# Weighing changes to a minibinder for a bacterial phosphoribosyltransferase domain

The target is a bacterial phosphoribosyltransferase domain-containing protein.

Target sequence: MLRTASLRSSRDRLTAAVKTIQNVQRAGEATFLTDGIYRDGQLFRFACSDLNERYARRRINWVVAYDSTSLPLASPLAYHLGTGLAVLQPSARGPLLDVNTIPAGNRILLVADILDRGTQLASAAAILRKSQGELIEIVTLLEIVASAGAKTLAPVCTYSVCQVG

Starting binder sequence: SPSPLSHVLTLIIAIARVQAGLAGAAELRRAHDAVKRLFIEGEADTSGVSDDDLEFIQAAYEYSAELLREAEERERRQ

Modelled complex:
Amino acid sequence: MLRTASLRSSRDRLTAAVKTIQNVQRAGEATFLTDGIYRDGQLFRFACSDLNERYARRRINWVVAYDSTSLPLASPLAYHLGTGLAVLQPSARGPLLDVNTIPAGNRILLVADILDRGTQLASAAAILRKSQGELIEIVTLLEIVASAGAKTLAPVCTYSVCQVG
Amino acid sequence: SPSPLSHVLTLIIAIARVQAGLAGAAELRRAHDAVKRLFIEGEADTSGVSDDDLEFIQAAYEYSAELLREAEERERRQ
């Protein structure tokens, strides 16, 4: 009666995941593979599980998505942790964060899709660091290591789920 | 430190990138060896990982081992 992905062989699920990433690569010039991760349920679940485990006991109060591209990663994390969820960029579609309403001492994750050079994320972090809250970590799905974005964001701690380059 | 599952994601990406010609054997070797240490050699606590997920991880490990042998041989012959 119940037919689910769990009935597929492990080799079939692996092949599907690889093919989904490769299809995204062929469709565009982008070096970013994040759509392939979101589109494959096995990979998306692994990414969400990684973050859920990392932040489960860190007393996070707010999960703040940098923009709309970050919501696929931020939303399940906020849901799992039972936190508030907001979007930082005013031009993004989503529940806009009013940084002036963050209670003092609230612990914040800033979530982005990709960490490249980090310059846009540095500006976002500066906004959050001027609030009454505490920016605990900048979280990304994919880090392009050669771009050295983690160094740009120092001393703010960063964490990426997966890395290339 | 990254969780064991993050290393599996990095491995899947490395497989896809090597097959597309966007990455070399070294990237695949690093990701492969990390998964090997954590899941095959038992360094990670897997008590919270379902059997279905462990089978997926095993499949990724075996597939990457095949691909890695081919990629390393190709680069030695250059």

All structures and outcomes here are computed predictions, and none was measured in an experiment.

## Design 1

The binder changes from I to Y at position 12, in helix 1, and A to D at position 59, in helix 3. I12 rests against target L43, and A59 against target S10. Would you expect a weaker binder?

Prediction: Yes, weaker, so the start remains the running best. Y12 reaches target L14, A17, I37 and L43, while D59 only grazes target S10. Although some contacts form elsewhere, binder T10, I15 and A16 lose theirs with target Q163, V18 and I21. The larger ring may displace helix 1, but the new charge could also contribute.

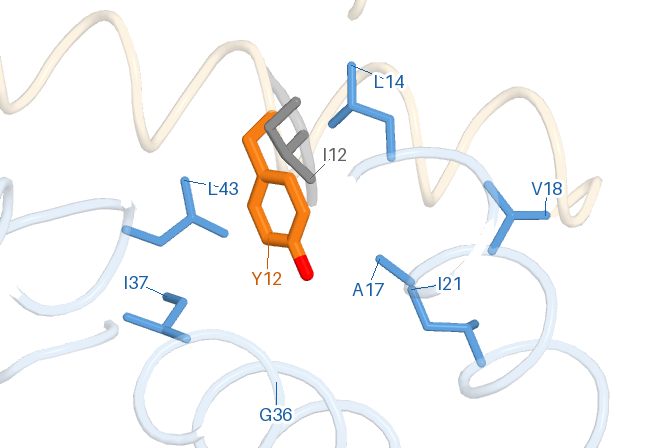
I to Y at position 12, with the old side chain gray, the new one orange, and target residues including L14, A17, I37 and L43 blue. The close-ups each come from a single predicted structure, whose polar contacts are dashed; the description keeps to bonds found in a majority of the models.

## Design 2

Binder E55, in helix 3, only brushes target S10. Does E to T at position 55 give better predicted affinity than the running best has?

Prediction: No, about equal affinity, and the change is not kept. T55 settles against target S6, L7 and S10, but extra contact in this area appears to be worth little.

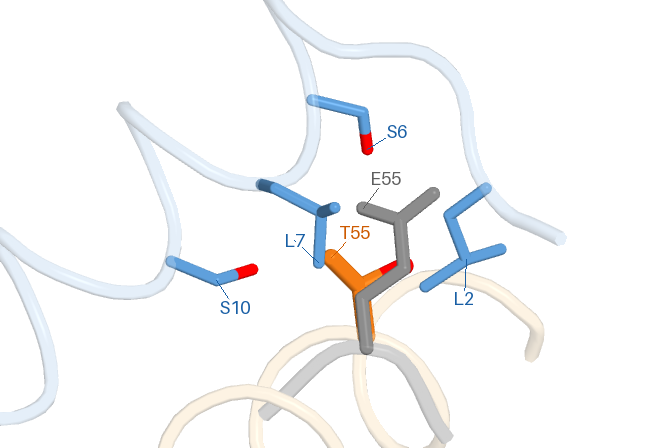
E to T at position 55, beside target S6, L7 and S10.

## Design 3

Helix 3 takes D to H at position 52 and A to Y at position 60. The backbone of D52 hydrogen-bonds to target R13, and A60 scarcely reaches target L14. Does this strengthen or weaken the modelled complex?

Prediction: It weakens it greatly, and both changes are dropped. H52 hydrogen-bonds to target R13 and Y60 lies against target L14, so the contacts do not explain the loss. Removing a negative charge near arginine or crowding in a large ring could be responsible.

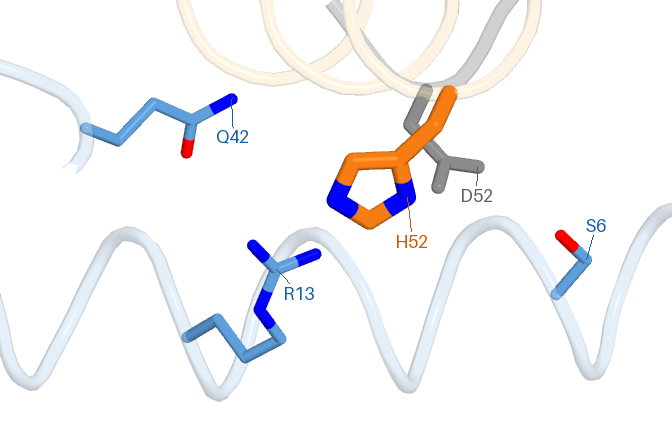
D to H at position 52, with target S6, R13 and Q42.

## Design 4

This design combines T to V at position 10 with D to Y at position 53. In helix 1, T10 hydrogen-bonds to the backbone of target Q163. In helix 3, D53 forms a salt bridge with target R45, hydrogen-bonds to Q42 and leans on F46. Is the variant predicted to bind worse than the running best?

Prediction: Yes, far worse, so it is set aside. V10 touches target C162 but has no hydroxyl for the backbone bond. Y53 still meets target Q42, R45 and F46, with a hydrogen bond to R45 replacing the salt bridge. Either polar loss could matter.

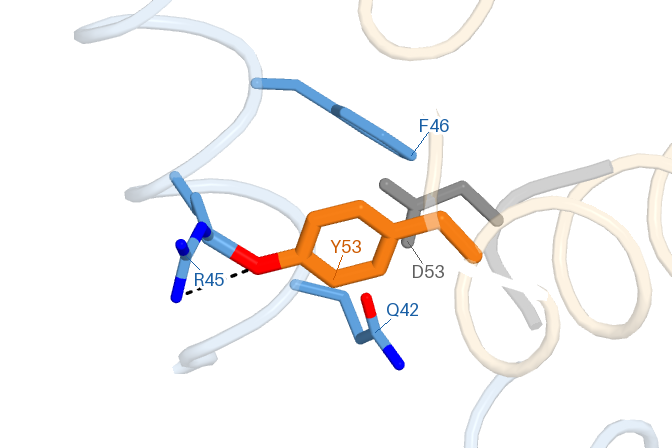
D to Y at position 53, facing target Q42, R45 and F46.

## Design 5

Binder I12 sits against target L43. Might I to R at position 12, on its own, make the predicted binding weaker?

Prediction: Yes, much weaker, and I12 stays. No reliable bound arrangement emerges, so there are no new contacts to read. A long, charged side chain is probably a poor match for this hydrophobic patch, where it would shed water without finding a countercharge.

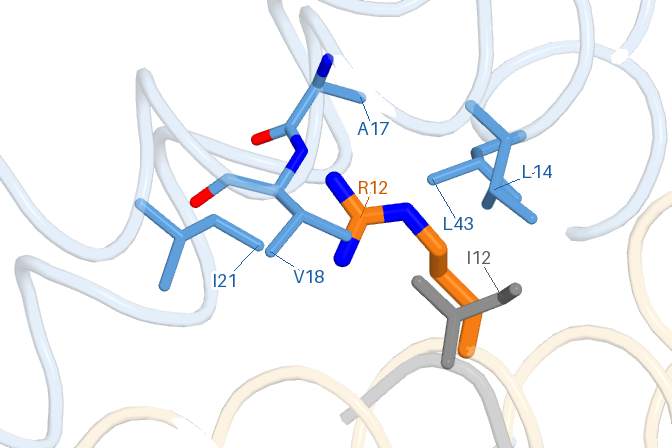
I to R at position 12, shown with target L14, A17, V18, I21 and L43.

## Design 6

Binder D53 engages target Q42, R45 and F46. Does D to T at position 53 improve on the predicted affinity of the running best?

Prediction: No, affinity is poorer, and D53 stays. T53 still lies against target F46 but loses the salt bridge to R45 and the hydrogen bond to Q42. Because this change comes alone, it suggests that the carboxylate supplies something packing cannot replace.

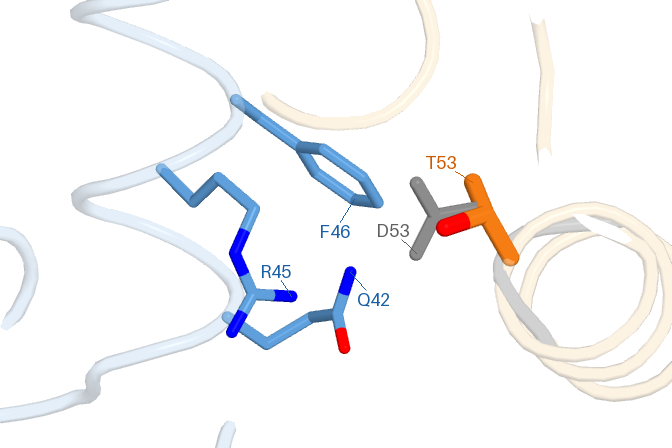
D to T at position 53, next to target Q42, R45 and F46.

## Design 7

Here T to F at position 10 accompanies L to Q at position 22. Binder T10 bonds to the backbone of target Q163, while L22, in a binder loop, skims target Q25. Is the modelled complex strengthened or weakened?

Prediction: Weakened, and neither change is kept. F10 hardly meets target Q163, while the binder's new Q22 hydrogen-bonds to target Q25. Losing the backbone bond is a plausible cost, though the pair cannot be separated.

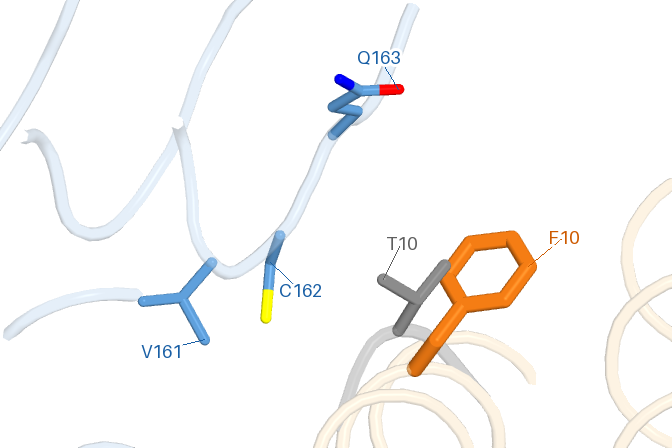
T to F at position 10, alongside target V161, C162 and Q163.

## Design 8

Helix 1 takes I to W at position 13 and R to T at position 17. I13 contacts target C162, and R17 lies against target V164. Is predicted binding worse than for the running best?

Prediction: Yes, worse, so both changes are dropped. W13 spreads across target I21, L33, I37, L142 and V164, while T17 just brushes target Q25. The tryptophan may fit awkwardly despite its broad contact, or the shorter threonine may give up more than the ring adds.

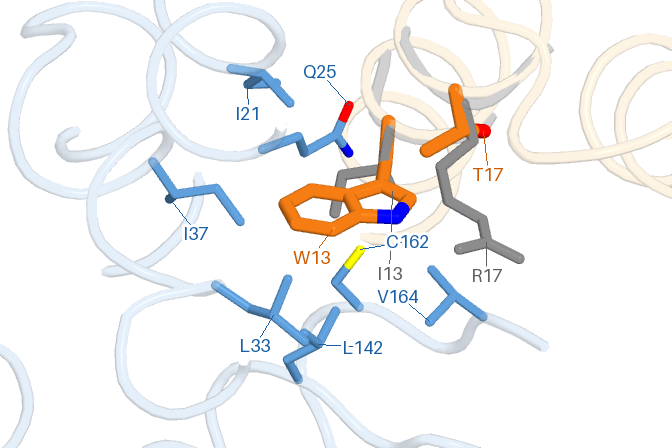
I to W at position 13 and R to T at position 17, among target I21, Q25, L33, I37, L142 and V164.

## Design 9

The changes are P to L at position 2, in the binder's opening loop, and L to I at position 9, in helix 1. P2 grazes target Y159, and L9 nestles against target L43, F46 and A47. Would you expect this binder to be weaker?

Prediction: Not weaker; stronger, in fact, and it becomes the running best with both changes. I9 meets target I37, F46, A47 and C162, and binder I12 gains target A17 and V18, although some contacts go, including binder D53's bond to target Q42. Binder L2 finds no lasting partner. Isoleucine, which branches nearer the backbone, may fit this hydrophobic surface better, but neither change is tested alone.

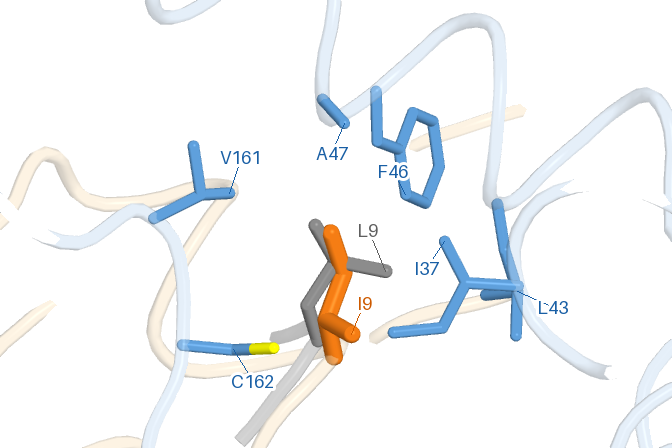
L to I at position 9, with target I37, L43, F46, A47 and C162.

## Design 10

This design pairs I to N at position 12 with F to M at position 56. I12 now touches target A17, V18 and L43, and F56, in helix 3, sits among target R13, L14, Q42 and F46. Does the pair give better predicted affinity?

Prediction: No, far poorer, and it is discarded. The binder cannot be placed on the target with confidence. Polar asparagine in a greasy patch and flexible methionine in place of a flat ring could each undermine the packing.

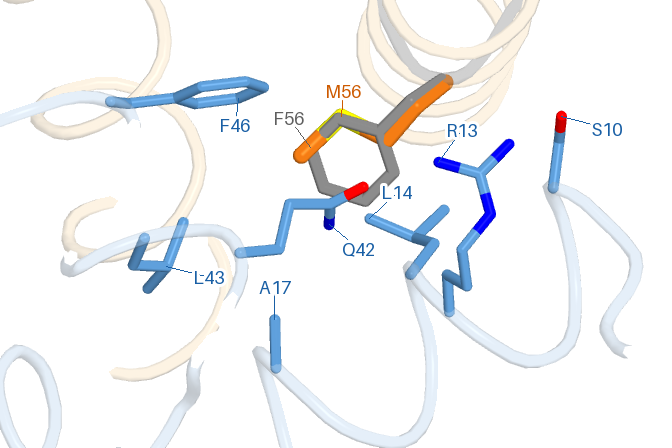
F to M at position 56, with the variant overlaid on the earlier design's pose near target R13, L14, Q42 and F46.

## Design 11

Binder E55 still makes only glancing contact with target S10. Does E to N at position 55 strengthen or weaken the modelled complex?

Prediction: It does neither, and E55 stays. N55 hydrogen-bonds to target S6, perhaps merely replacing a bond to water. As with threonine, the position appears tolerant.

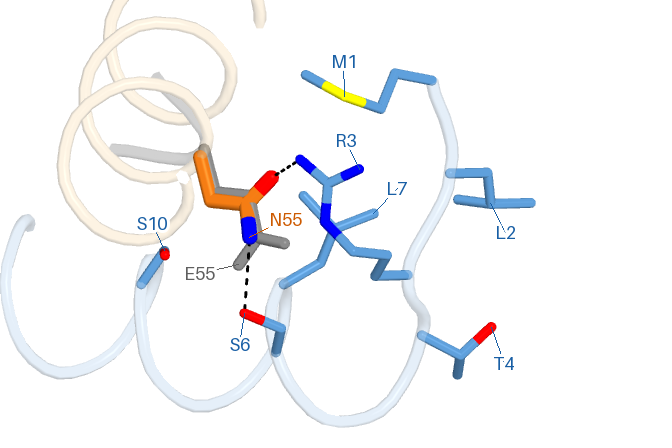
E to N at position 55, near target residues including S6, L7 and S10.

## Design 12

Now I to F at position 12 comes with A to W at position 60. I12 lies against target A17, V18 and L43, while A60 hardly reaches target L14. Is this variant expected to bind worse than the running best?

Prediction: Yes, far worse, and neither change is kept. F12 contacts target L14, G36 and L43, and W60 also presses on target L14. Binder T10, I15 and A16 lose interactions with target Q163, V18 and Q25. The resemblance to design 1 suggests that a ring at position 12 shifts helix 1, though W60 may share the blame.

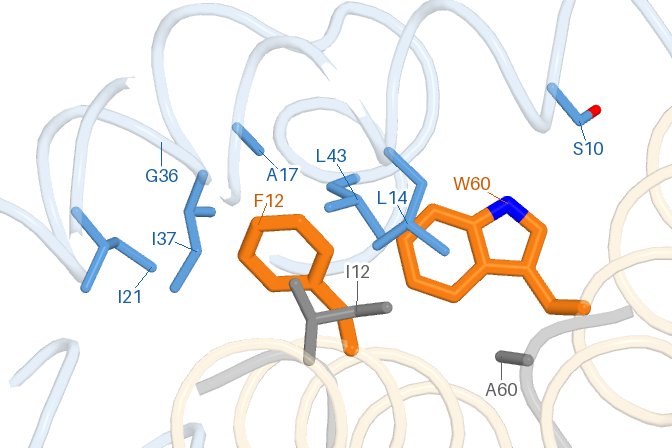
I to F at position 12 and A to W at position 60, with target L14, A17, G36 and L43.

## Design 13

Binder S6, in helix 1, touches target V161 and hydrogen-bonds to its backbone. Might S to G at position 6 weaken the predicted binding?

Prediction: No, it strengthens it, and this design becomes the running best. G6 only skims target V161 and C162, but binder L2 gains target C162, binder V8 regains target F46, and binder D53 recovers its bond to target Q42. Glycine usually costs a helix some stability, yet removing the side chain here may let the surrounding interface seat more closely.

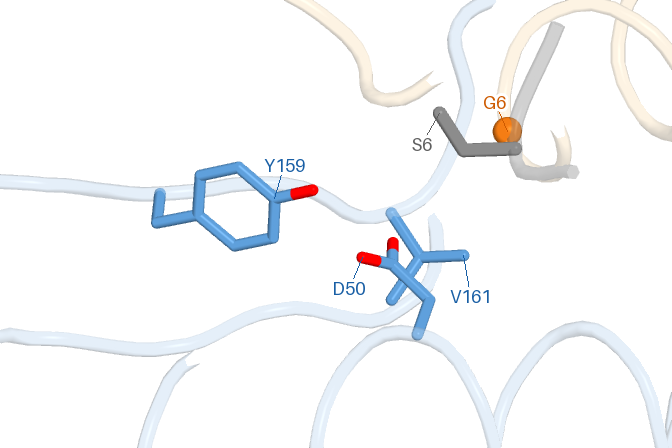
S to G at position 6, beside target D50, Y159 and V161.

## Design 14

The changes are L to T at position 2 and T to H at position 10. Binder L2 now rests on target C162 and Q163, and T10 bonds to the backbone of that same Q163. Is the predicted affinity better than that of the running best?

Prediction: No, poorer, so both are dropped. T2 holds no stable contact, H10 merely brushes target C162, Q163 and V164, and binder R17 leaves target V164. Either change could loosen the hold on this target strand.

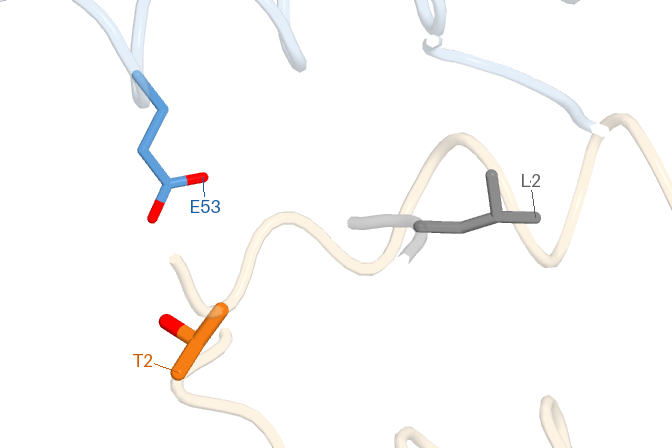
L to T at position 2, with the old binder overlaid on the new pose and target E53 drawn.

## Design 15

Binder F56 is now surrounded by target R13, L14, A17, Q42 and F46. Does F to H at position 56 strengthen or weaken the modelled complex?

Prediction: It weakens it, and F56 stays. H56 touches target S10 and hydrogen-bonds to target R13 and Q42, but gives up L14, A17 and F46. The new polar bonds apparently do not repay the lost hydrophobic packing.

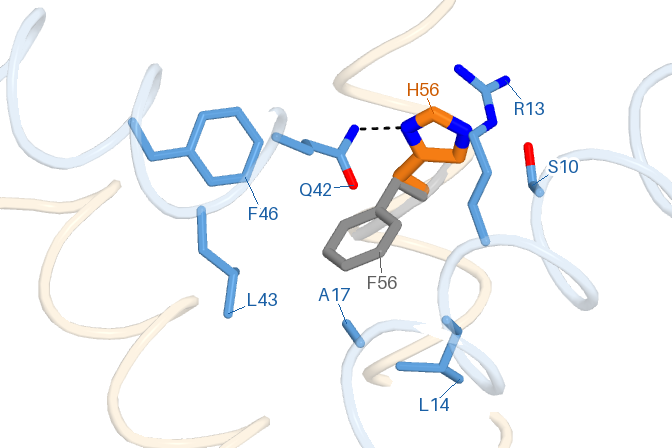
F to H at position 56, among target S10, R13, L14, A17, Q42 and F46.

## Design 16

The binder's loop residue L22 now leans on target Q25 and A27. Is the variant with L to T at position 22 predicted to bind worse?

Prediction: No, the two are comparable, and L22 stays. T22 hydrogen-bonds to target Q25 and touches target G28, which looks like an even exchange of contacts between loops.

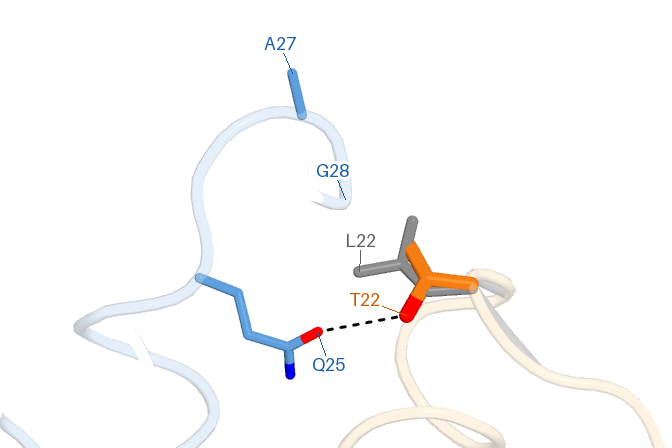
L to T at position 22, by target Q25, A27 and G28.

## Design 17

Binder S3, in the opening loop, hydrogen-bonds to target D50. Would you expect S to G at position 3 to make a weaker binder?

Prediction: Not weaker, just equivalent, and S3 stays. The backbone of G3 bonds to target Y159 instead, possibly compensating for the missing hydroxyl.

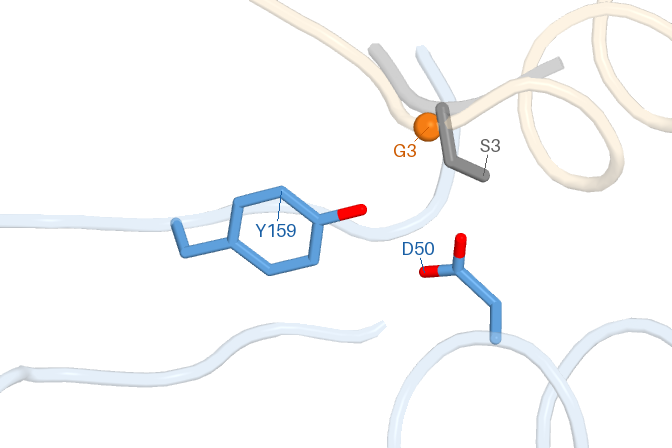
S to G at position 3, with target D50 and Y159.

## Design 18

Binder A60 sits at the fringe of target L14. Does A to G at position 60 give better predicted affinity?

Prediction: No, about equal affinity, and A60 stays. G60 makes similarly faint contact with target L14, suggesting that the alanine methyl group adds little.

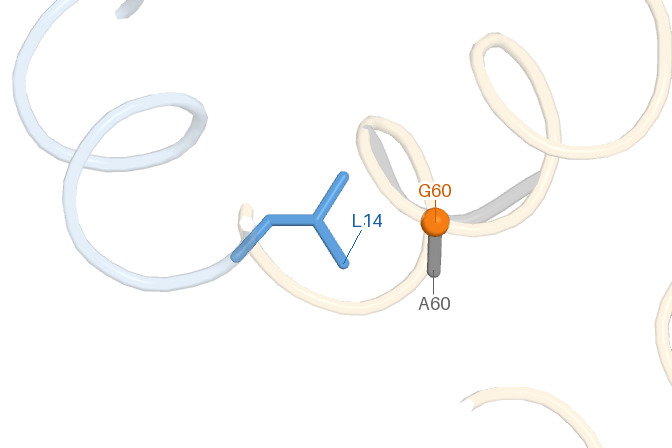
A to G at position 60, opposite target L14.

## What the predictions favor

The overall best is design 13, predicted to bind far better than the start. It carries P to L at position 2, S to G at position 6 and L to I at position 9.

Final binder sequence: SLSPLGHVITLIIAIARVQAGLAGAAELRRAHDAVKRLFIEGEADTSGVSDDDLEFIQAAYEYSAELLREAEERERRQ

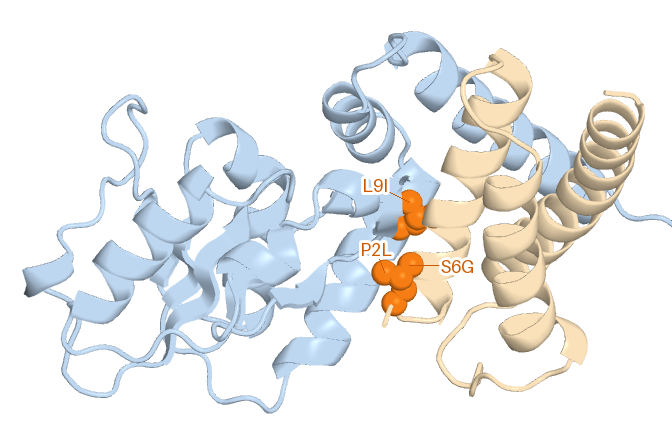
The whole final complex, with the target pale blue, the binder pale orange, and side chains that differ from the start as orange spheres.

Along helix 1, the predictions favor medium-sized aliphatic side chains. Binder L5 and V8 cover target F46, binder I9 fits against target I37, F46, A47 and C162, and binder I12 meets target A17, V18 and L43. Arginine at position 12 is strongly disfavored, and designs with asparagine or an aromatic ring there also lose ground, though each carries another change.

Beside target V161 to Q163, the favored binder combination is leucine at position 2, glycine at 6 and threonine at 10, whose hydroxyl can bond to the target backbone. Every design replacing T10 fares worse, again always with a second change.

On helix 3, single changes support aspartate at position 53, facing target R45 and Q42, and a hydrophobic ring at 56, reaching target L14, A17 and F46. Position 60 seems safest small, while positions 3, 22 and 55 tolerate the substitutions tried. Overall, the predictions favor preserving the close hydrophobic fit and the salt bridge to target R45, and avoiding extra bulk or new hydrogen bonds that come at their expense.